Side-chain swaps in a minibinder against DsrE

The target was the sulfur reduction protein DsrE.

Target sequence: MMPKLIFNCTHGRDDAERATLPFIAANVAAVSGQVAYVLLTVEGVWLATNGYADDIHFEGMPELRPLIDEFVDSGGAVWACGACTKPRGITEDQLRKGAQIVGAAMVVEEIAGGAQHISFA

Starting minibinder: SSKEISHRELEEFLKKVLQDKSKTPREKLEELIEFLLEKAGIDATIEPSEEQAEAFAKFMKKFFS

In silico complex, binder last:
């Protein structure tokens, strides 16, 4: 069975470093042929919106927008938690290419199918 | 099962591996993915193809030069 990895990201513009690191790890997974998802929660759900990541850059790390583009172009999926997008007014028509709003059932279904979740503290 | 990686732990490991000039892109990719799989609790061996190693070399050049 090919490993499936879910990378959690809870930050956006509020913490550029913590917004970027999960996408670096997710890109490594995708390049190595793994099925990879980035699960965005809390402030991280803003990263699913078109254009939001364009000005996010922690010095010493890659610019975030091109890093997310690379992940998506490699077959990675960007999942935004619906419980977090709803109170923020984020709707499907605001999403960048490769992003979708997901509920808990979709996440649980992937874990039941063998996906392993990696949390970043 | 869920595993946790601190941001500092990941950043330090990435820096160590990516800056090691004695390693090829294939060797670097192998170390990084093995680290991630270990943290995820996955007992699997991944041997990157030449195509995957080349893609990783391009990724490093684009984002970590």
């Amino acid at each position: 069975m090919m490993p499936k990895l879910i990378f959690n990201c809870t930050h956006g513009r509020d913490d550029a470093e913590r917004a970027t690191l999960p996408f670096i790890a997710a890109n490594v997974a995708a390049v190595s042929g793994q099925v990879a998802y980035v699960l965005l929660t809390v402030e991280g759900v803003w990263l699913a919106t078109n254009g939001y990541a364009d000005d996010i850059h922690f010095e010493g790390m890659p610019e975030l927008r091109p890093l997310i583009d690379e992940f998506v172009d490699s077959g990675g999926a960007v999942w935004a938690c619906g419980a977090c997008t709803k109170p923020r007014g984020i709707t499907e028509d605001q999403l960048r290419k490769g992003a979708q709003i997901v509920g808990a059932a979709m996440v649980v279904e992937e874990i039941a199918g063998g996906a392993q979740h990696i949390s970043f503290a | 099962s869920s595993k946790e990686i601190s941001h500092r732990e990941l950043e330090e490991f990435l820096k160590k591996v990516l800056q090691d000039k004695s390693k090829t892109p294939r060797e670097k990719l192998e170390e990084l993915i093995e680290f991630l799989l270990e943290k995820a609790g996955i007992d699997a061996t991944i041997e990157p193809s030449e195509e995957q190693a080349e893609a990783f070399a391009k990724f490093m050049k684009k984002f970590f030069s």

All structures and binding effects described here were predicted by a model, and experiments might show otherwise.

1. The first trial swapped S to Y at position 2 and K to S at position 3 of the binder, and predicted affinity fell. Y2 lay against target S119 and hydrogen-bonded to it, while S3 added a backbone bond to target H117. Binder E4 lost touch with S119, but the contacts, mostly gains, did not explain the decline. The starting sequence remained the working design.

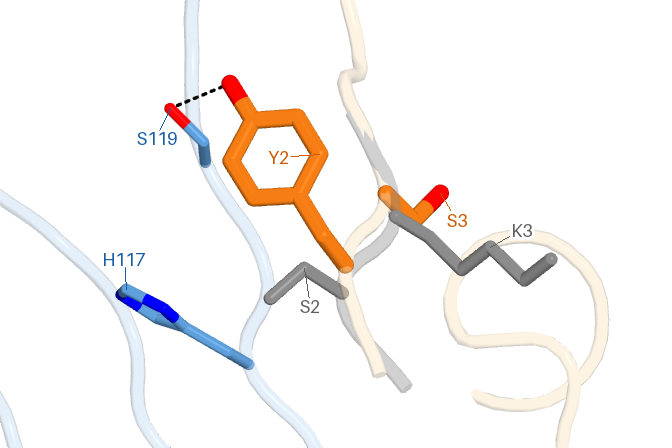
S to Y at position 2 and K to S at position 3, with old side chains gray, new ones orange, and target H117 and S119 blue. In every panel, a dashed line is a polar contact in that particular model; the discussion ignores those that don't recur across predictions.

2. With F to I at position 56 and F to R at position 59, the binder ranked far lower. In its third helix, F56 had rested on target V31, and F59 on target N27, L67 and E70. The variant could not be placed reliably on the target. One or both rings probably helped seat the helix.

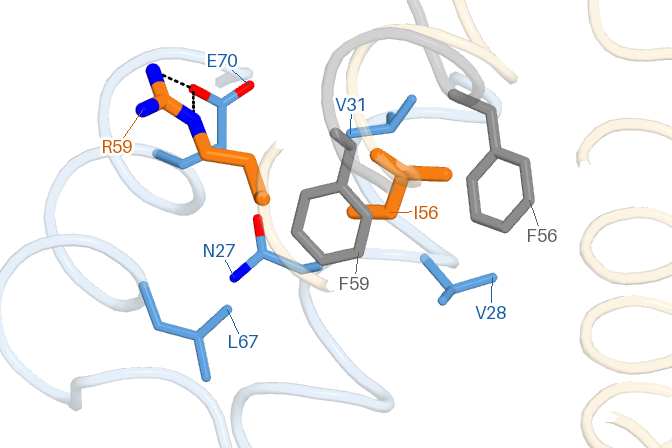
F to I at position 56 and F to R at position 59, with target N27, V31, L67 and E70.

3. Swapping H to D at position 7 was expected to hurt binding. The histidine had touched target R18, L21 and F120. Aspartate kept a hydrogen bond to the backbone of target A121 and lay against F120 and A121, but left R18 and L21. Binder K3 and E4 also lost contacts, which gains elsewhere apparently did not offset.

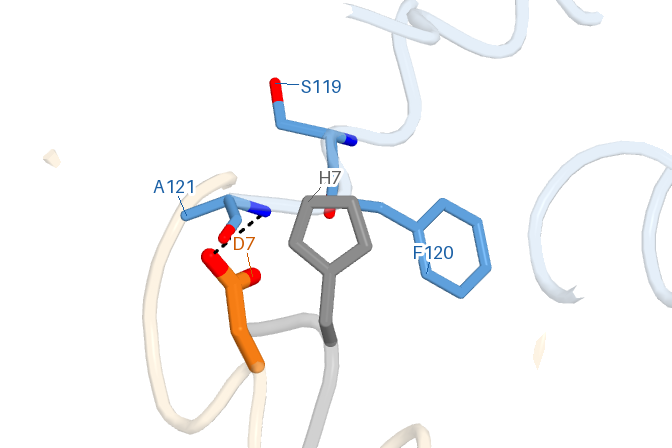
H to D at position 7 near target S119, F120 and A121, with the old binder overlaid on the new pose.

4. The swaps K to H at position 3 and E to A at position 11 raised predicted affinity, and both entered the working design. H3 kept the backbone pairing with target S119 and added hydrogen bonds to target Q116, H117 and S119. Binder E11 had touched target M61 but sat near the like charge of target E17, whereas the neutral alanine met target L21. Either the added bonds or relief from repulsion could have accounted for the gain.

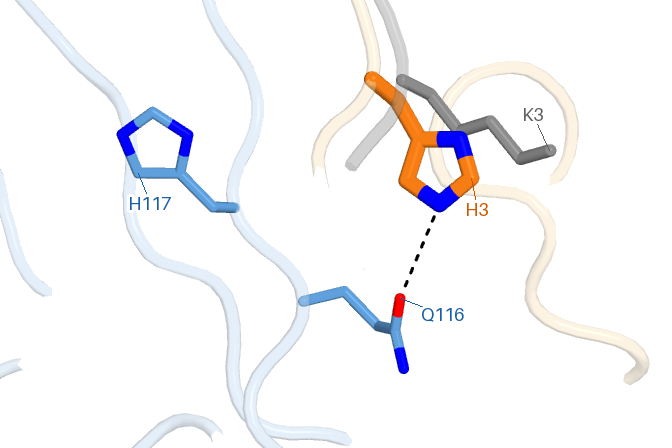
K to H at position 3, beside target Q116 and H117.

5. Tried on the new working design, H to D at position 7 underperformed badly in silico. Aspartate formed a salt bridge with target R18 and still touched target L21, but histidine's hydrogen bonds to target A121 disappeared, as did the backbone bond from binder I5 to that residue. The charge pair seemed a poor substitute for securing the end of the target strand.

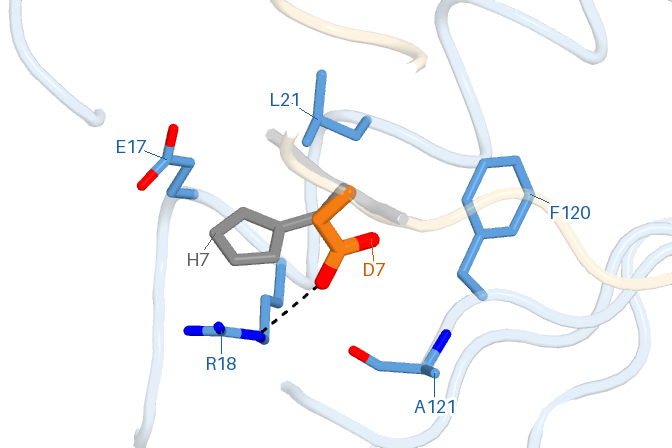
H to D at position 7, among target R18, L21 and A121.

6. Predicted affinity fell steeply after swaps of E to Y at position 4 and L to H at position 29. Binder E4 had leaned on target A121, while tyrosine only grazed target S119. Position 29 traded leucine's packing against target V31 and S32 for a hydrogen bond to S32, and binder I33 and L36 lost contact with target A29 and F7, respectively. Looser packing of the second helix was plausible, though this trial could not separate the swaps.

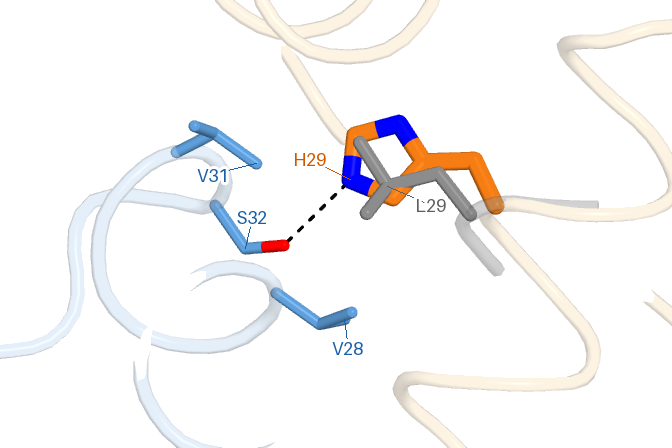
L to H at position 29, with target V28, V31 and S32.

7. A single swap, I to W at position 5, ranked far lower. Isoleucine had nestled against target I118 and F120 while its backbone paired with target S119 and A121. Tryptophan merely brushed S119, and binder H3 and H7 lost hydrogen bonds too. The bulky indole probably could not fit without disturbing the pairing between binder and target strands.

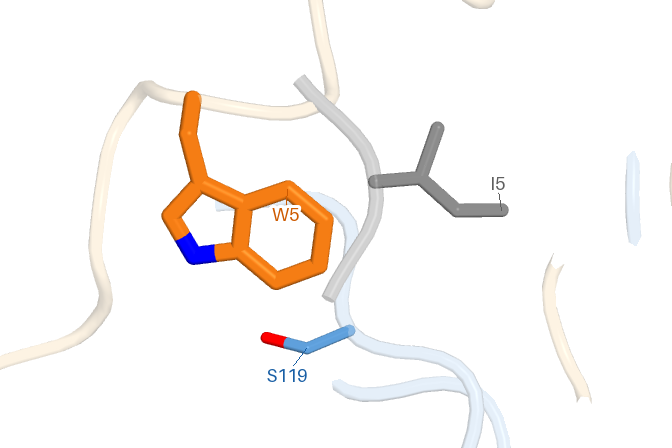
I to W at position 5 near target S119, with the old binder overlaid on the new pose.

8. On its own, E to Y at position 4 left predicted affinity about the same and was not kept. Tyrosine retained glutamate's contact with target A121 and added target S119, while binder H3 and L37 each gave up an interaction. This tolerance suggested that the loss in trial 6 came from histidine at position 29, alone or in combination.

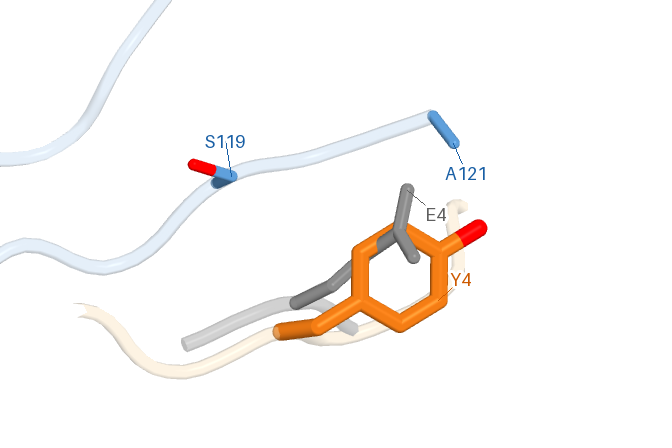
E to Y at position 4, beside target S119 and A121.

9. This trial combined H to Y at position 3, E to I at position 4 and H to D at position 7, and predicted affinity was much lower. Y3 preserved the backbone pairing but lost the hydrogen bond to target Q116, and I4 only skimmed the target strand. D7 again paired with target R18 while releasing target A121. Aspartate was the likeliest cause, having produced a large drop alone in trial 5.

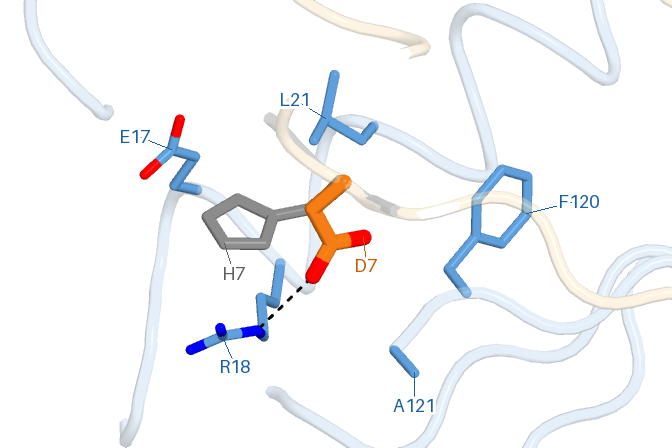
H to D at position 7, with target R18, L21, F120 and A121.

10. A variant with E to A at position 4 and I to V at position 33 ranked about level with the working design, which stayed unchanged. A4 gave up target A121 for a faint contact with target S119. V33 stayed against target S32 and met target V28 in place of A29, so a smaller branched side chain appeared adequate there.

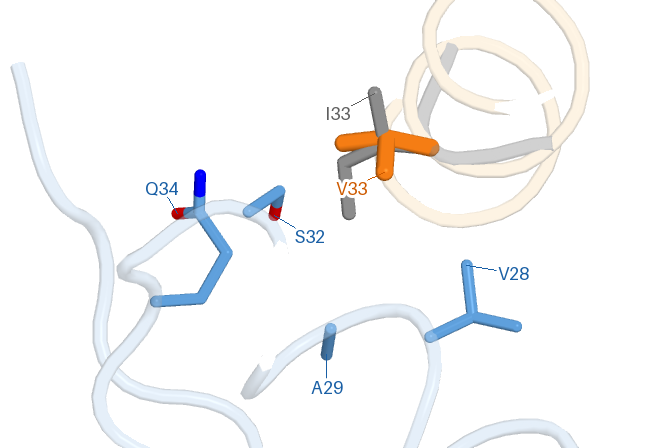
I to V at position 33, near target V28, A29 and S32.

11. The swap of L to D at position 32 was expected to hurt binding severely. Both side chains lay against target V28, and binder L37 lost contact with target L5. The contacts changed too little to explain so large a fall. More likely, pressing a carboxylate against valine stripped away its water without supplying a polar partner.

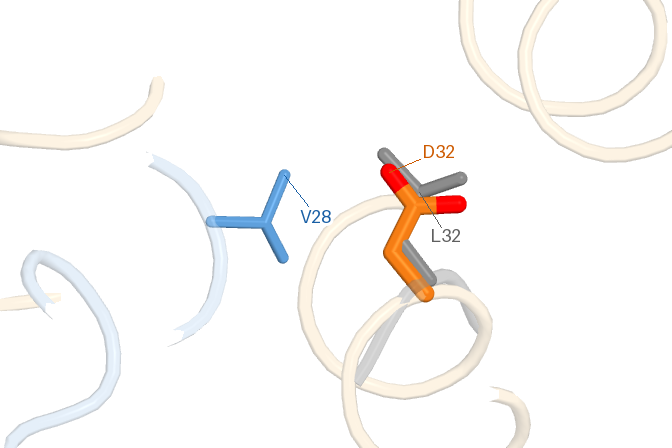
L to D at position 32, beside target V28.

12. Reverting H to K at position 3 made little difference to predicted affinity, and the working design kept histidine. Lysine lost the hydrogen bond to target Q116 but held the backbone pairing with target H117 and S119. Since this variant differed from the start only at position 11, the gain in trial 4 probably came from alanine replacing the glutamate near target E17.

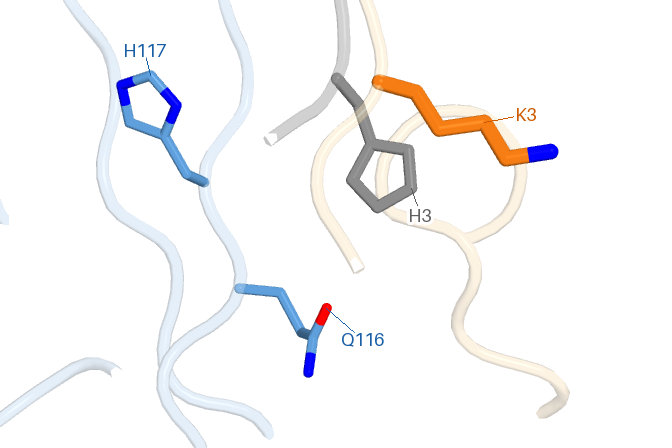
H to K at position 3, beside target Q116 and H117.

13. With S to R at position 1, the binder performed about equally in silico, and the swap was not adopted. Both residues made the same backbone hydrogen bond to target H117, an interaction that asks little of the side chain.

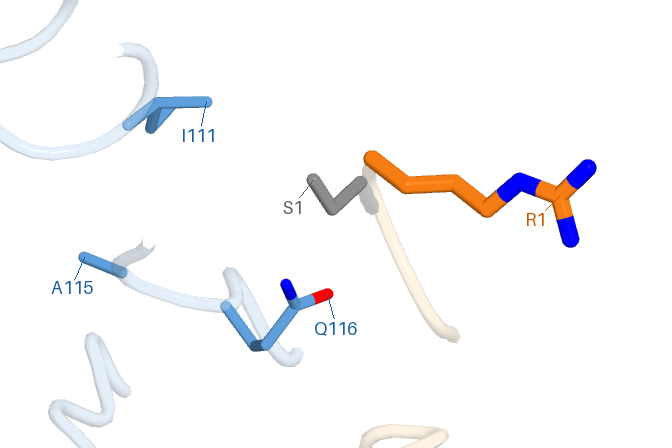
S to R at position 1, with target I111, A115 and Q116.

14. Swapping L to S at position 29 together with F to W at position 59 lowered predicted affinity. Serine, like histidine earlier, hydrogen-bonded to target S32 but abandoned target V31. Tryptophan bonded to target N27 and reached V28 and V31 while leaving E70. Binder I33, Q52 and F56 all lost contacts around target V31 and S32, suggesting that the new bonds did not repay the disturbed packing.

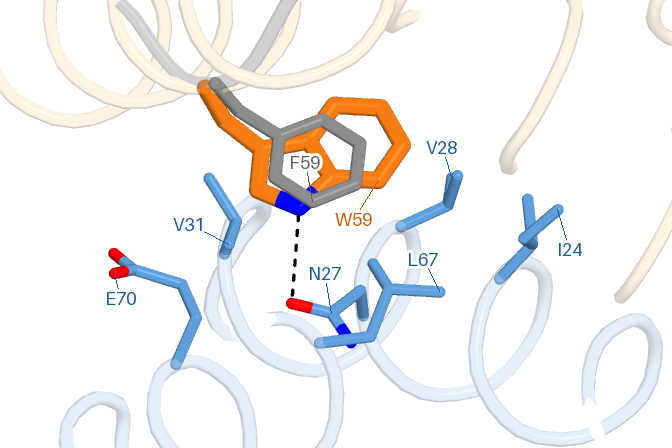
F to W at position 59, among target N27, V28, V31, L67 and E70.

15. The swap of L to F at position 10 outperformed the working design in silico and was carried forward. Leucine had touched target L21 and F120. Phenylalanine kept both and extended to target I24 and A25, while binder H7 regained contact with F120. The larger ring apparently filled the nonpolar space between the target's helix and strand more completely.

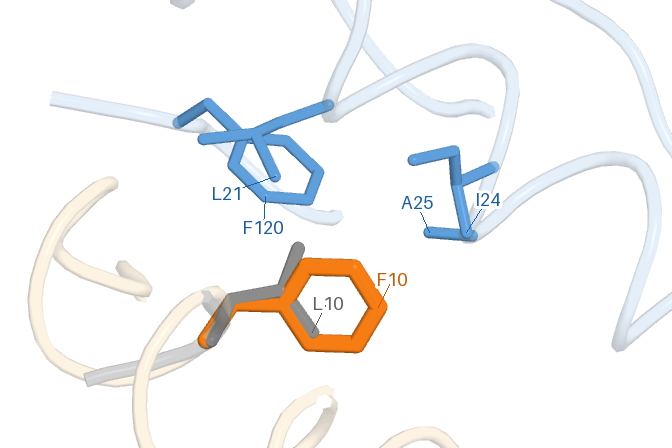
L to F at position 10, among target L21, I24, A25 and F120.

16. After swaps of E to I at position 4, S to D at position 6 and E to N at position 34, predicted affinity rose, and all three joined the working design. I4 only brushed target S119 and A121, position 6 remained marginal to A121, and position 34 had no lasting contact before or after. Elsewhere, binder H3, H7 and L36 gained target H117, E17 and I118, respectively, while losses included that of binder F10 with target I24. The benefit may have been indirect and could not be assigned to one swap.

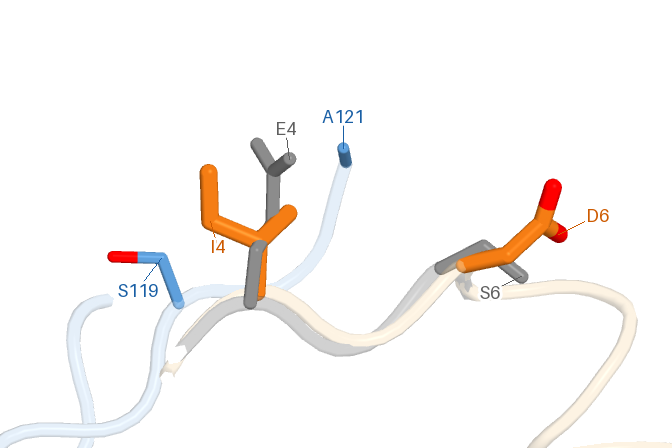
E to I at position 4 and S to D at position 6, beside target S119 and A121.

17. A variant carrying I to Y at position 5, L to Y at position 32 and I to M at position 33 ranked far lower. Y5 preserved isoleucine's packing and backbone bonds, unlike the earlier tryptophan. Y32 stayed on target V28 and bonded to the backbone of target A25. M33 made only glancing contacts where isoleucine had rested on target A29 and S32, and binder L29 lost target V31. Crowding along the second helix was one possible cause.

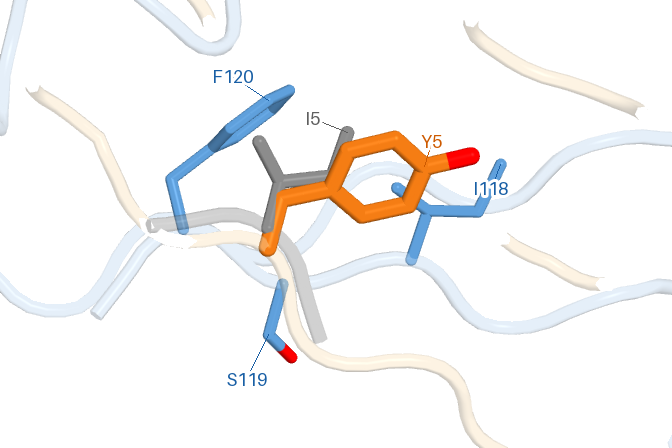
I to Y at position 5, with target I118, S119 and F120.

18. When L to Y at position 32 was paired with F to L at position 56, predicted affinity fell sharply. Y32 again bonded to target A25, and L56 touched target V28 as well as V31, yet binder L29 once more lost V31. That recurrence suggested that tyrosine displaced neighboring packing, although it was never tested alone.

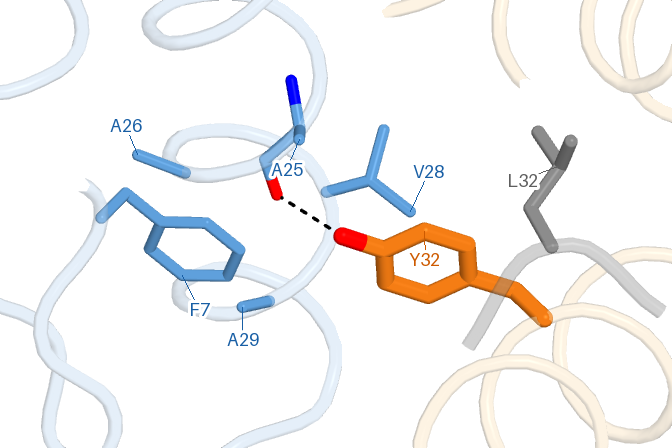
L to Y at position 32, near target A25, V28 and A29.

The best design came from trial 16 and ranked far higher than the start, with a confidently predicted interface. Its new residues were H3, I4, D6, F10, A11 and N34.

Final sequence: SSHIIDHREFAEFLKKVLQDKSKTPREKLEELINFLLEKAGIDATIEPSEEQAEAFAKFMKKFFS

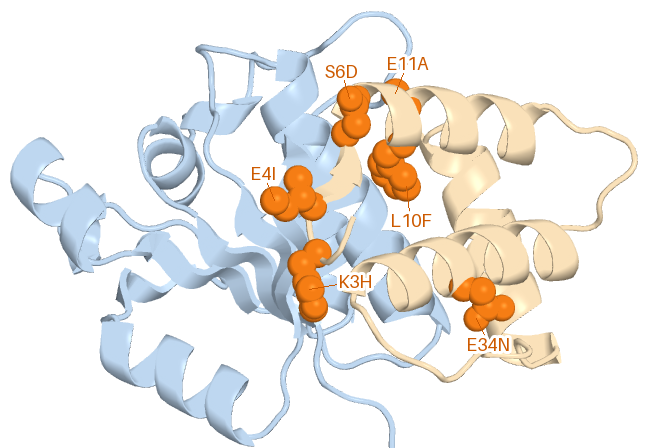
The final complex, with the target pale blue, the binder pale orange, and side chains that differ from the start as orange spheres.

The predictions favored a binder whose backbone paired with the target strand around S119 and A121. Isoleucine at binder position 5 covered target I118 and F120, and histidine at position 7 linked target R18 and A121. Tryptophan at 5 and aspartate at 7 were disfavored, whereas positions 1, 3 and 4 tolerated change. Beside target L21, the preference was for an aromatic ring at binder position 10 and a small neutral residue at 11, avoiding an acid near target E17.

Along target V28 to S32, the predictions favored aliphatic side chains at binder positions 29, 32 and 33, with phenylalanines retained at 56 and 59, although most of that evidence came from combined swaps. Aspartate at 32 was the clearest choice to avoid there, and tyrosine at 32 or a polar residue at 29 appeared only in lower-ranked variants. On this surface, well-fitted nonpolar packing generally fared better in silico than added hydrogen bonds.